Interviewer: The target is a bacterial YlxR domain-containing protein: MSEPVRTCIGCRRRAPATELIRLVASAPLDGARTVVVDARHRLPGRGAWLHDHPECIALARRRNAFRRALRVSGPLDDSLA

The starting antibody Fv, numbered sequentially along each chain, is: VH: QVQLQESGPGLVKPSETLSLTCTVSGFSVTSYDLHWVRQAPGKGLEWLGVIKTGGNTRYNTPFTSRLTISVDTSKNQFSLKLSSVTAADTAVYYCARVKIRVLGHWGQGTLVTVSS VL: EIVLTQSPDFQSVTPKEKVTITCRASQSVVEELHWYQQKPDQSPKLLIKHADVLQSGIPSRFSGSGSGTDFTLTINSLEAEDAATYYCQQSLSYPFTFGQGTKLEIK

Computed backbone of the complex, before any changes:
Amino acid sequence: MSEPVRTCIGCRRRAPATELIRLVASAPLDGARTVVVDARHRLPGRGAWLHDHPECIALARRRNAFRRALRVSGPLDDSLA
Amino acid sequence: QVQLQESGPGLVKPSETLSLTCTVSGFSVTSYDLHWVRQAPGKGLEWLGVIKTGGNTRYNTPFTSRLTISVDTSKNQFSLKLSSVTAADTAVYYCARVKIRVLGHWGQGTLVTVSS
Amino acid sequence: EIVLTQSPDFQSVTPKEKVTITCRASQSVVEELHWYQQKPDQSPKLLIKHADVLQSGIPSRFSGSGSGTDFTLTINSLEAEDAATYYCQQSLSYPFTFGQGTKLEIK
């Protein structure tokens, strides 16, 4: 079976989902959400996909890509590196 | 090869400032969040704080008035200063790198003893 | 601050037995829960990340499970070199916190 293909929110290139990390926004804690790794692909909500290397992480942070991809309107802790 | 190594004096007098440096190789100090963790003899692990990419810091609550973490990009190092030390600050100090929320790479640790 | 409580504090075990160590969080950490092994005079070594992802180079007898507040580290067939102290650690929010540790000794 073919693997799903997703777009990395850092470099914006498409890749098989197996080469990417799925990220979601947690439920709010003290009014803020946290970007967390969804290793089991079972966490609810909109997902974002990212290559696990510093270049893609840095691009995503500089471009505020986590907030846009996850559609979070309130405070968001996007520290991953 | 990713490596972190702590260095600094092994003995510090009470009331003085404990100062440690972590020298890293295989990555840039500007690319990852960088942490300090300590362990008092016979005790568990205690997170001290982080310097995040971009320079912002977060410190564990008991240390907010005494702890400074900083980066020296020219030497590819980051450091810890803990002021006004007491015997309770005797511990092995570890530097560590976080990648995708995980403390995956640790230094070897260095024992600092606070004693007259 | 998120408190992590491990059980048991100490366990003496026969080789080849199955060992289970638990970690309970005072509030949900989602899946941001990691397990470390620490031998005397060594730095902690990452075993399991994100609740159930085995770190590269770690033997397959180690596994993790759980989400939210209840997590388990399992060693399916204990070996002598597994005698160590094991810590859980959460990275959902600052301050990062560790469990108090579980010391395993070989009988």

Designer: All structures and binding effects here are model predictions, so experiments might show something different.

Interviewer: Is the heavy-chain K52->L mutant a stronger or weaker binder than the starting parent?

Designer: Weaker, by prediction. The lysine hydrogen-bonds to target S79, while leucine has no polar tip and only grazes it. Losing that bond may be the cost, though heavy-chain R101 also rearranges its contacts.

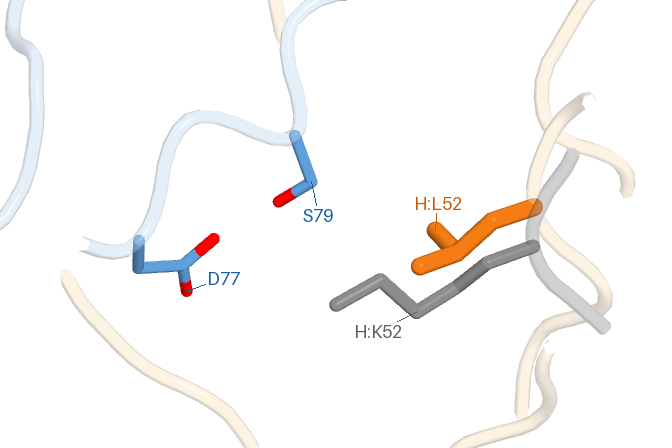
Heavy-chain K52->L, with the old side chain gray, the new one orange, and target D77 and S79 blue. Here and below, any dashes link polar atoms that lie close in one sampled model; the discussion ignores those that don't recur across predictions.

Interviewer: Characterise the outcome of heavy-chain Y32->P with light-chain V30->S.

Designer: Severely impaired predicted binding. In the parent, the tyrosine rests on target P54 and the valine on target L43. The mutant has no reliable pose. Both swaps shrink nonpolar surfaces, but I cannot divide the blame.

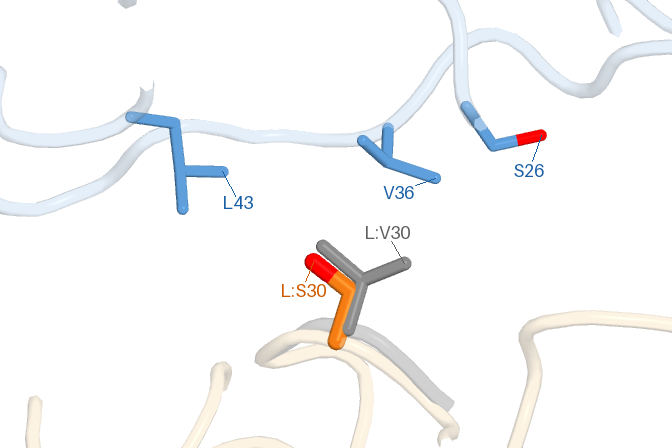
Light-chain V30->S, with target S26, V36 and L43.

Interviewer: Do light-chain D52->P and S93->E make a better or worse binder?

Designer: A far worse one, as modelled. Light-chain D52 lies against target R40 and forms a salt bridge with it, which proline cannot do. Light-chain S93 only brushes target L29. The mutant cannot be placed with confidence, so the cause stays uncertain.

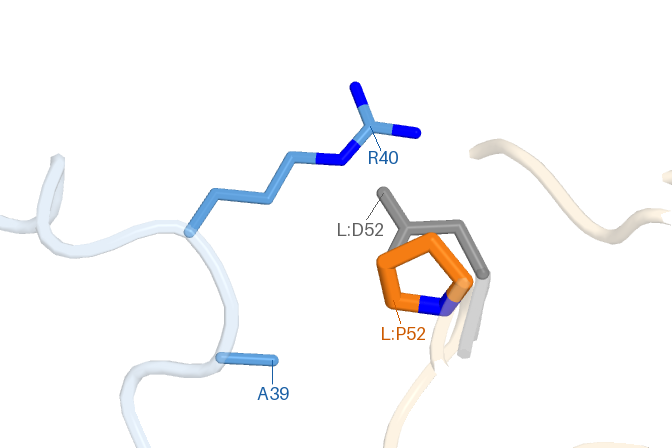
Light-chain D52->P, with target A39 and R40.

Interviewer: Is the mutant pairing light-chain D52->P with heavy-chain K52->S stronger or weaker than the parent?

Designer: Weaker, in the prediction. Proline fits against target A39 and R40 but gives up the salt bridge, and the short serine loses the lysine's bond to target S79. Heavy-chain R101 also loses bonds to the backbone of target V35 and L80. Either swap could be responsible.

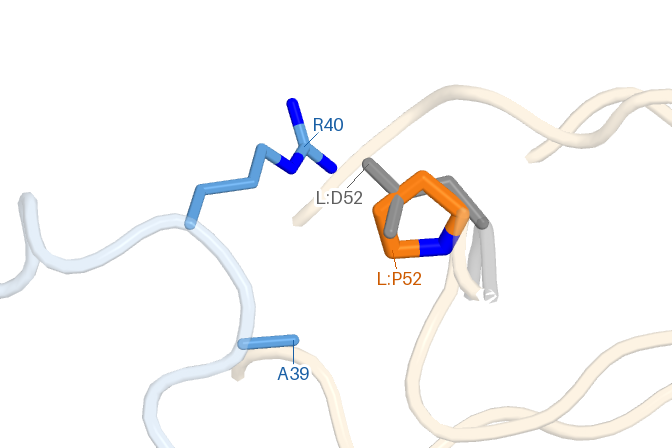
Light-chain D52->P, shown beside target A39 and R40.

Interviewer: What does light-chain E32->F do to binding?

Designer: It is predicted to impair it greatly. The glutamate lies against target V36 and hydrogen-bonds to the backbone of target V37. Phenylalanine is bulkier and cannot make that bond, which may be why no dependable pose emerges.

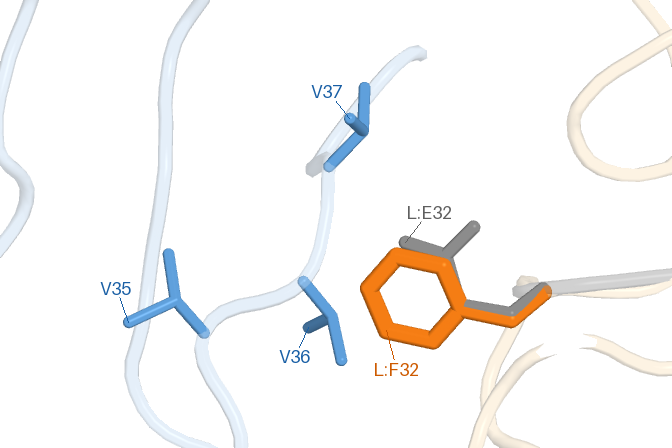
Light-chain E32->F laid onto the parent's pose, with target V35, V36 and V37.

Interviewer: Do heavy-chain K52->R and G54->E make the binder better or worse?

Designer: Better, by prediction, and this mutant becomes the parent. Where glycine has no steady contact, glutamate forms a salt bridge with R61 on a target helix. The new arginine rests on target S79, though it sits near the like charge of R61, and heavy-chain I100 and R101 lose their backbone bonds to target L80. The bridge plausibly outweighs those costs, but neither swap is tested alone.

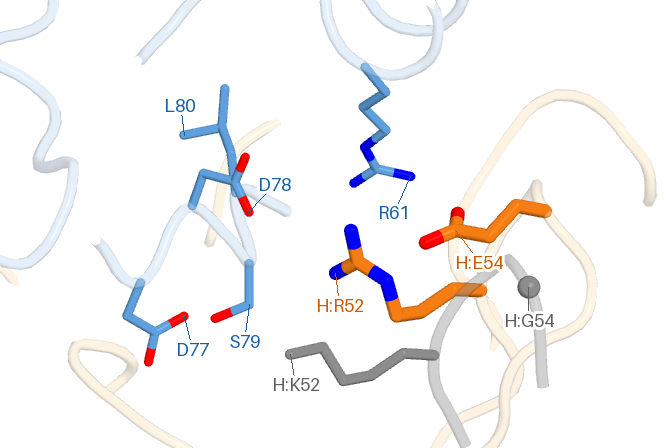
Heavy-chain K52->R and G54->E, with target R61, D77, D78, S79 and L80.

Interviewer: Is heavy-chain I100->R with light-chain E32->S stronger or weaker than this new parent?

Designer: Weaker, as computed. The isoleucine sits among nonpolar target residues I21, I57 and L80. Arginine gains a salt bridge to target D52 and a backbone bond to L80, but stops packing against I57 and L80. Serine loses the bond to target V37 and scarcely reaches V36. Either loss could matter.

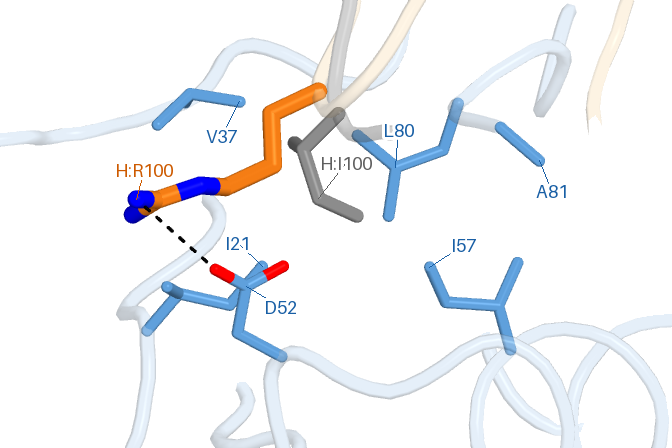
Heavy-chain I100->R, with target I21, D52, I57 and L80.

Interviewer: Characterise the outcome of heavy-chain K99->I.

Designer: Sharply impaired predicted binding. The lysine packs against target D52 and pairs with its charge, whereas isoleucine makes only glancing contact with target D52 and L80. I infer that this aspartate needs a polar partner.

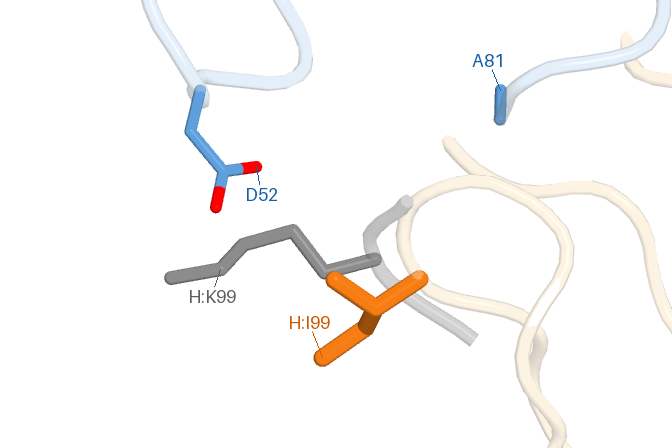
Heavy-chain K99->I, with target D52 and A81.

Interviewer: Does light-chain E32->I give a better or worse binder?

Designer: A much worse one, by prediction, with no trustworthy pose. Isoleucine might seem a good match for target V36, but its side chain cannot replace the glutamate's hydrogen bond to target V37. Even a valine-rich strand has a polar backbone to satisfy.

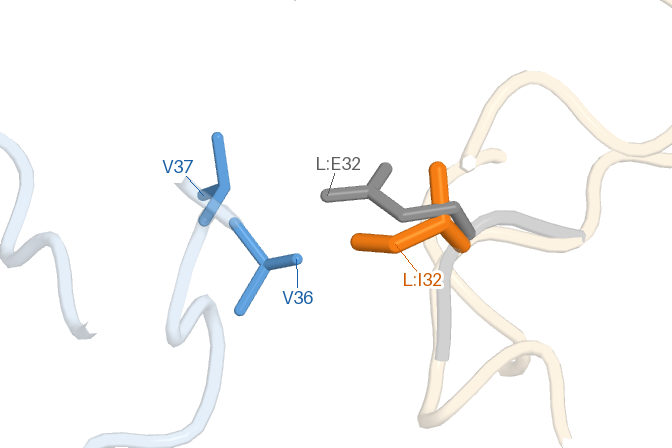
Light-chain E32->I, with target V36 and V37.

Interviewer: Is the heavy-chain V98->M mutant stronger or weaker?

Designer: Neither. It is predicted to be about on par, so the parent stays. Both side chains rest on target A81. Heavy-chain I100 and R101 regain backbone bonds to target L80, while some packing against target S79 and V36 disappears, so the changes may cancel.

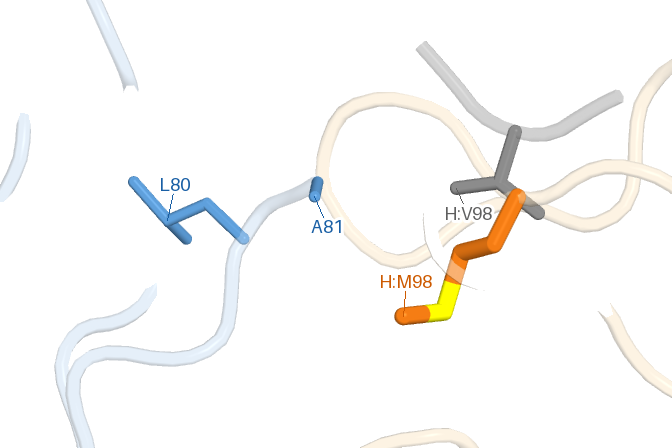
Heavy-chain V98->M, with target L80 and A81.

Interviewer: How does heavy-chain D33->N affect binding?

Designer: It improves predicted binding, and the swap joins the parent. The aspartate has a salt bridge to target R61. Asparagine instead hydrogen-bonds to the backbone of target S79 and packs against A81. Heavy-chain H35 and light-chain Y94 gain bonds to the backbone of target A81, and heavy-chain R101 regains its bond to target L80. An amide can donate hydrogen bonds, which probably suits this tail, and heavy-chain E54 still pairs with target R61.

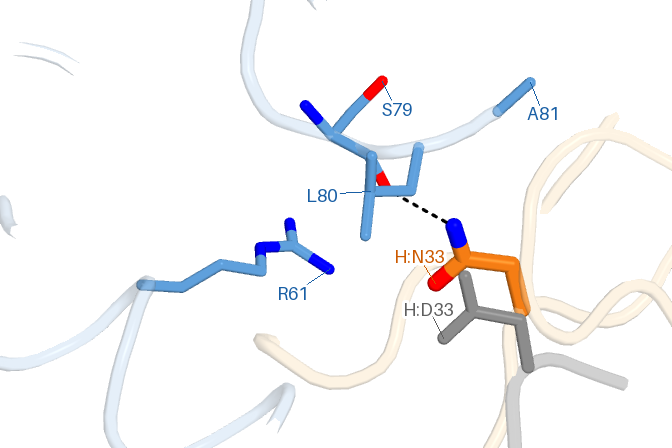
Heavy-chain D33->N, with target R61, S79, L80 and A81.

Interviewer: Does light-chain E32->Q make that parent better or worse?

Designer: Worse, as modelled. Glutamine keeps both the packing against target V36 and the bond to V37, so the local contacts do not explain it. The missing charge may matter, as may contacts the heavy chain loses with target V35, L80 and A81.

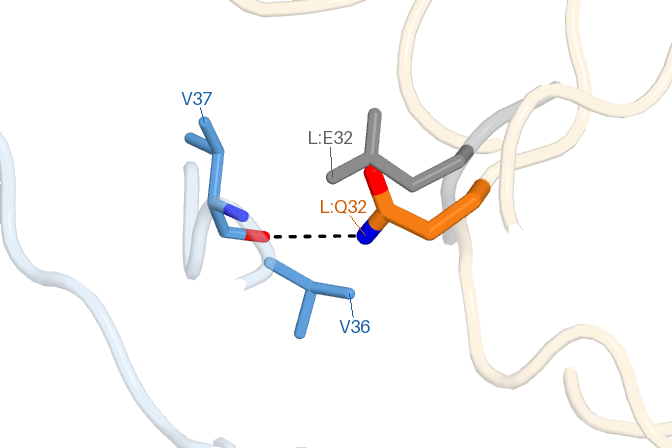
Light-chain E32->Q, with target V36 and V37.

Interviewer: Is the mutant with heavy-chain S31->A and Y32->H stronger or weaker?

Designer: Far weaker, by prediction. Both original residues lie against target P54. Alanine leaves it and histidine only skims it, while the bonds around the target's tail reshuffle. Tyrosine rings often stack well on proline, so lost packing is a plausible cause, though the swaps' effects cannot be separated.

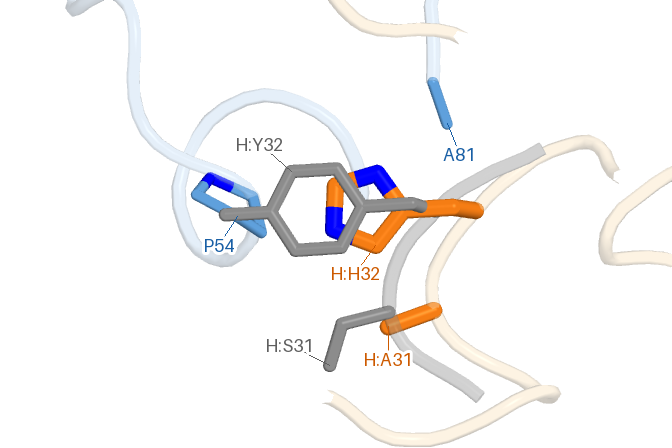
Heavy-chain S31->A and Y32->H, with target P54 and A81.

Interviewer: Characterise light-chain E32->I now that the parent carries heavy-chain N33.

Designer: Greatly impaired predicted binding again. This time there is a pose, in which isoleucine keeps contact with target V36 but lacks the bond to V37. Extra packing by heavy-chain I100 does not rescue it, which supports the need for a polar group against this strand.

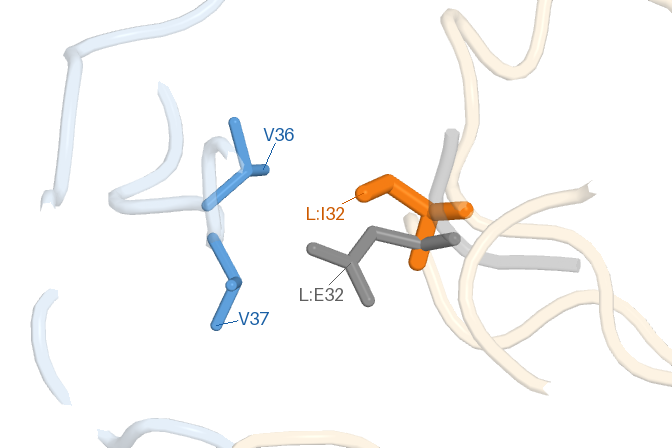
Light-chain E32->I, shown beside target V36 and V37.

Interviewer: Does heavy-chain V98->F make a better or worse binder?

Designer: Neither. Computed binding stays comparable, and the parent keeps valine. The ring reaches target L80 as well as A81, but heavy-chain H35 loses its bond to A81, among other shifts. This position seems to tolerate nonpolar bulk without rewarding it.

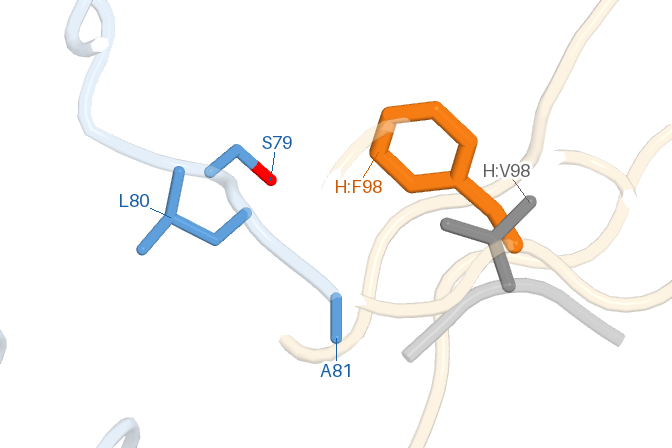
Heavy-chain V98->F, with target S79, L80 and A81.

Interviewer: Is the mutant with light-chain E31->K and L92->Y stronger or weaker?

Designer: Much weaker, as predicted. The glutamate sits near the like charge of target D38, but it also forms a salt bridge with target R42 and packs against L43. Lysine keeps only a faint touch on L43. Tyrosine retains the leucine's contact with target T34 and adds V36 and a hydrogen bond to S26. I suspect the charge reversal, but no mutant isolates it.

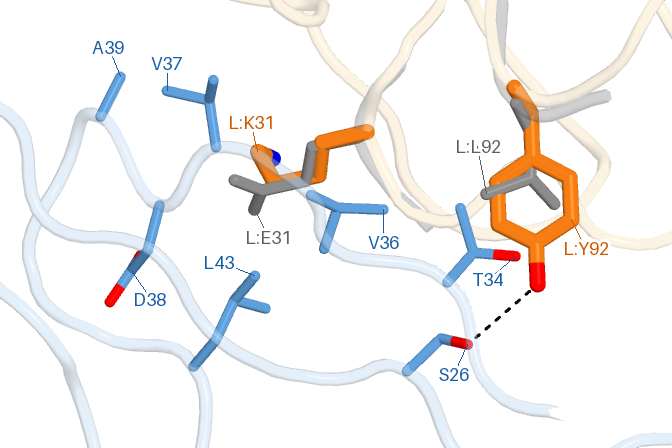
Light-chain E31->K and L92->Y, with target S26, T34, V36, D38 and L43.

Interviewer: What is the outcome of light-chain S91->R with F96->H?

Designer: Impaired binding, by prediction. Serine hardly meets target A81, whereas arginine bonds to its backbone, and histidine packs against it as phenylalanine does. However, heavy-chain H35 and light-chain Y94 lose their bonds to that residue, so the new partner may simply displace existing ones.

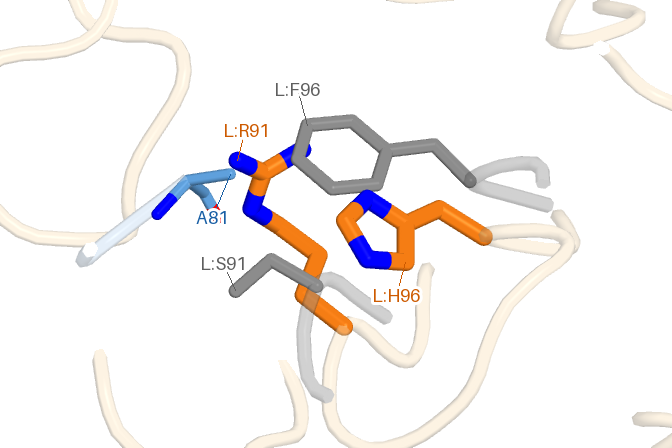
Light-chain S91->R and F96->H, with target A81.

Interviewer: Does heavy-chain K99->H leave the binder better or worse?

Designer: Neither. It is expected to bind comparably, and lysine stays. Histidine still packs against target D52, trading the salt bridge for a hydrogen bond to its backbone. Set beside isoleucine, this suggests that close polar contact matters more here than a full charge.

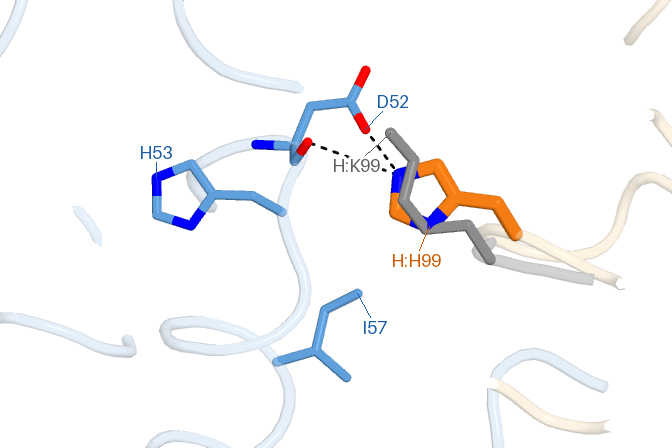
Heavy-chain K99->H, with target D52, H53 and I57.

Interviewer: Which design is best overall?

Designer: The parent carrying heavy-chain D33->N, K52->R and G54->E, with the light chain unchanged. It is predicted to bind far better than the start, and its interface is modelled with confidence.

Its sequence is: VH: QVQLQESGPGLVKPSETLSLTCTVSGFSVTSYNLHWVRQAPGKGLEWLGVIRTEGNTRYNTPFTSRLTISVDTSKNQFSLKLSSVTAADTAVYYCARVKIRVLGHWGQGTLVTVSS VL: EIVLTQSPDFQSVTPKEKVTITCRASQSVVEELHWYQQKPDQSPKLLIKHADVLQSGIPSRFSGSGSGTDFTLTINSLEAEDAATYYCQQSLSYPFTFGQGTKLEIK

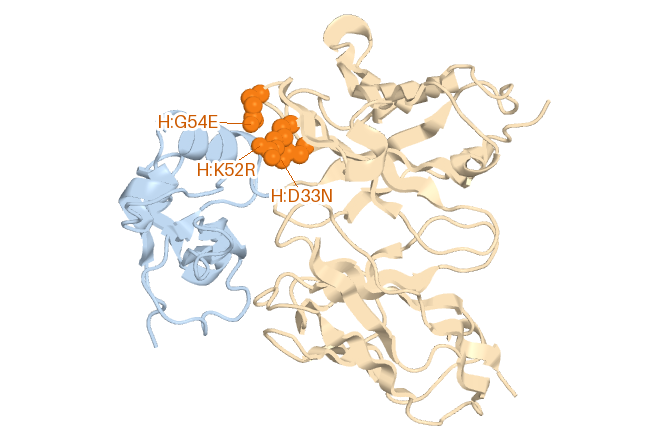
The whole final complex, with the target pale blue, the binder pale orange, and heavy-chain N33, R52 and E54 as orange spheres.

Interviewer: What does this target want from a binder?

Designer: The predictions favor hydrogen bonds to its exposed backbone. Heavy-chain N33, H35 and R101 and light-chain Y94 hold the target's tail, S79 to A81. Light-chain E32 meets the strand at target V37, and no replacement tried matches it, even glutamine.

They also favor partners for its charges: heavy-chain E54 for target R61, introduced alongside heavy-chain R52; acidic light-chain E31 and D52 by target R40 and R42; and lysine or histidine at heavy-chain 99 for target D52. Packing comes from heavy-chain S31 and Y32 on target P54, heavy-chain I100 on target I57 and L80, and light-chain V30 on target L43.

They disfavor nonpolar swaps at light-chain 32 and heavy-chain 52 and 99, and show no gain from enlarging heavy-chain V98. Less certainly, since the evidence comes from paired swaps, they argue against replacing heavy-chain Y32 or I100, removing the acids at light-chain 31 and 52, or disturbing the bonds around target A81.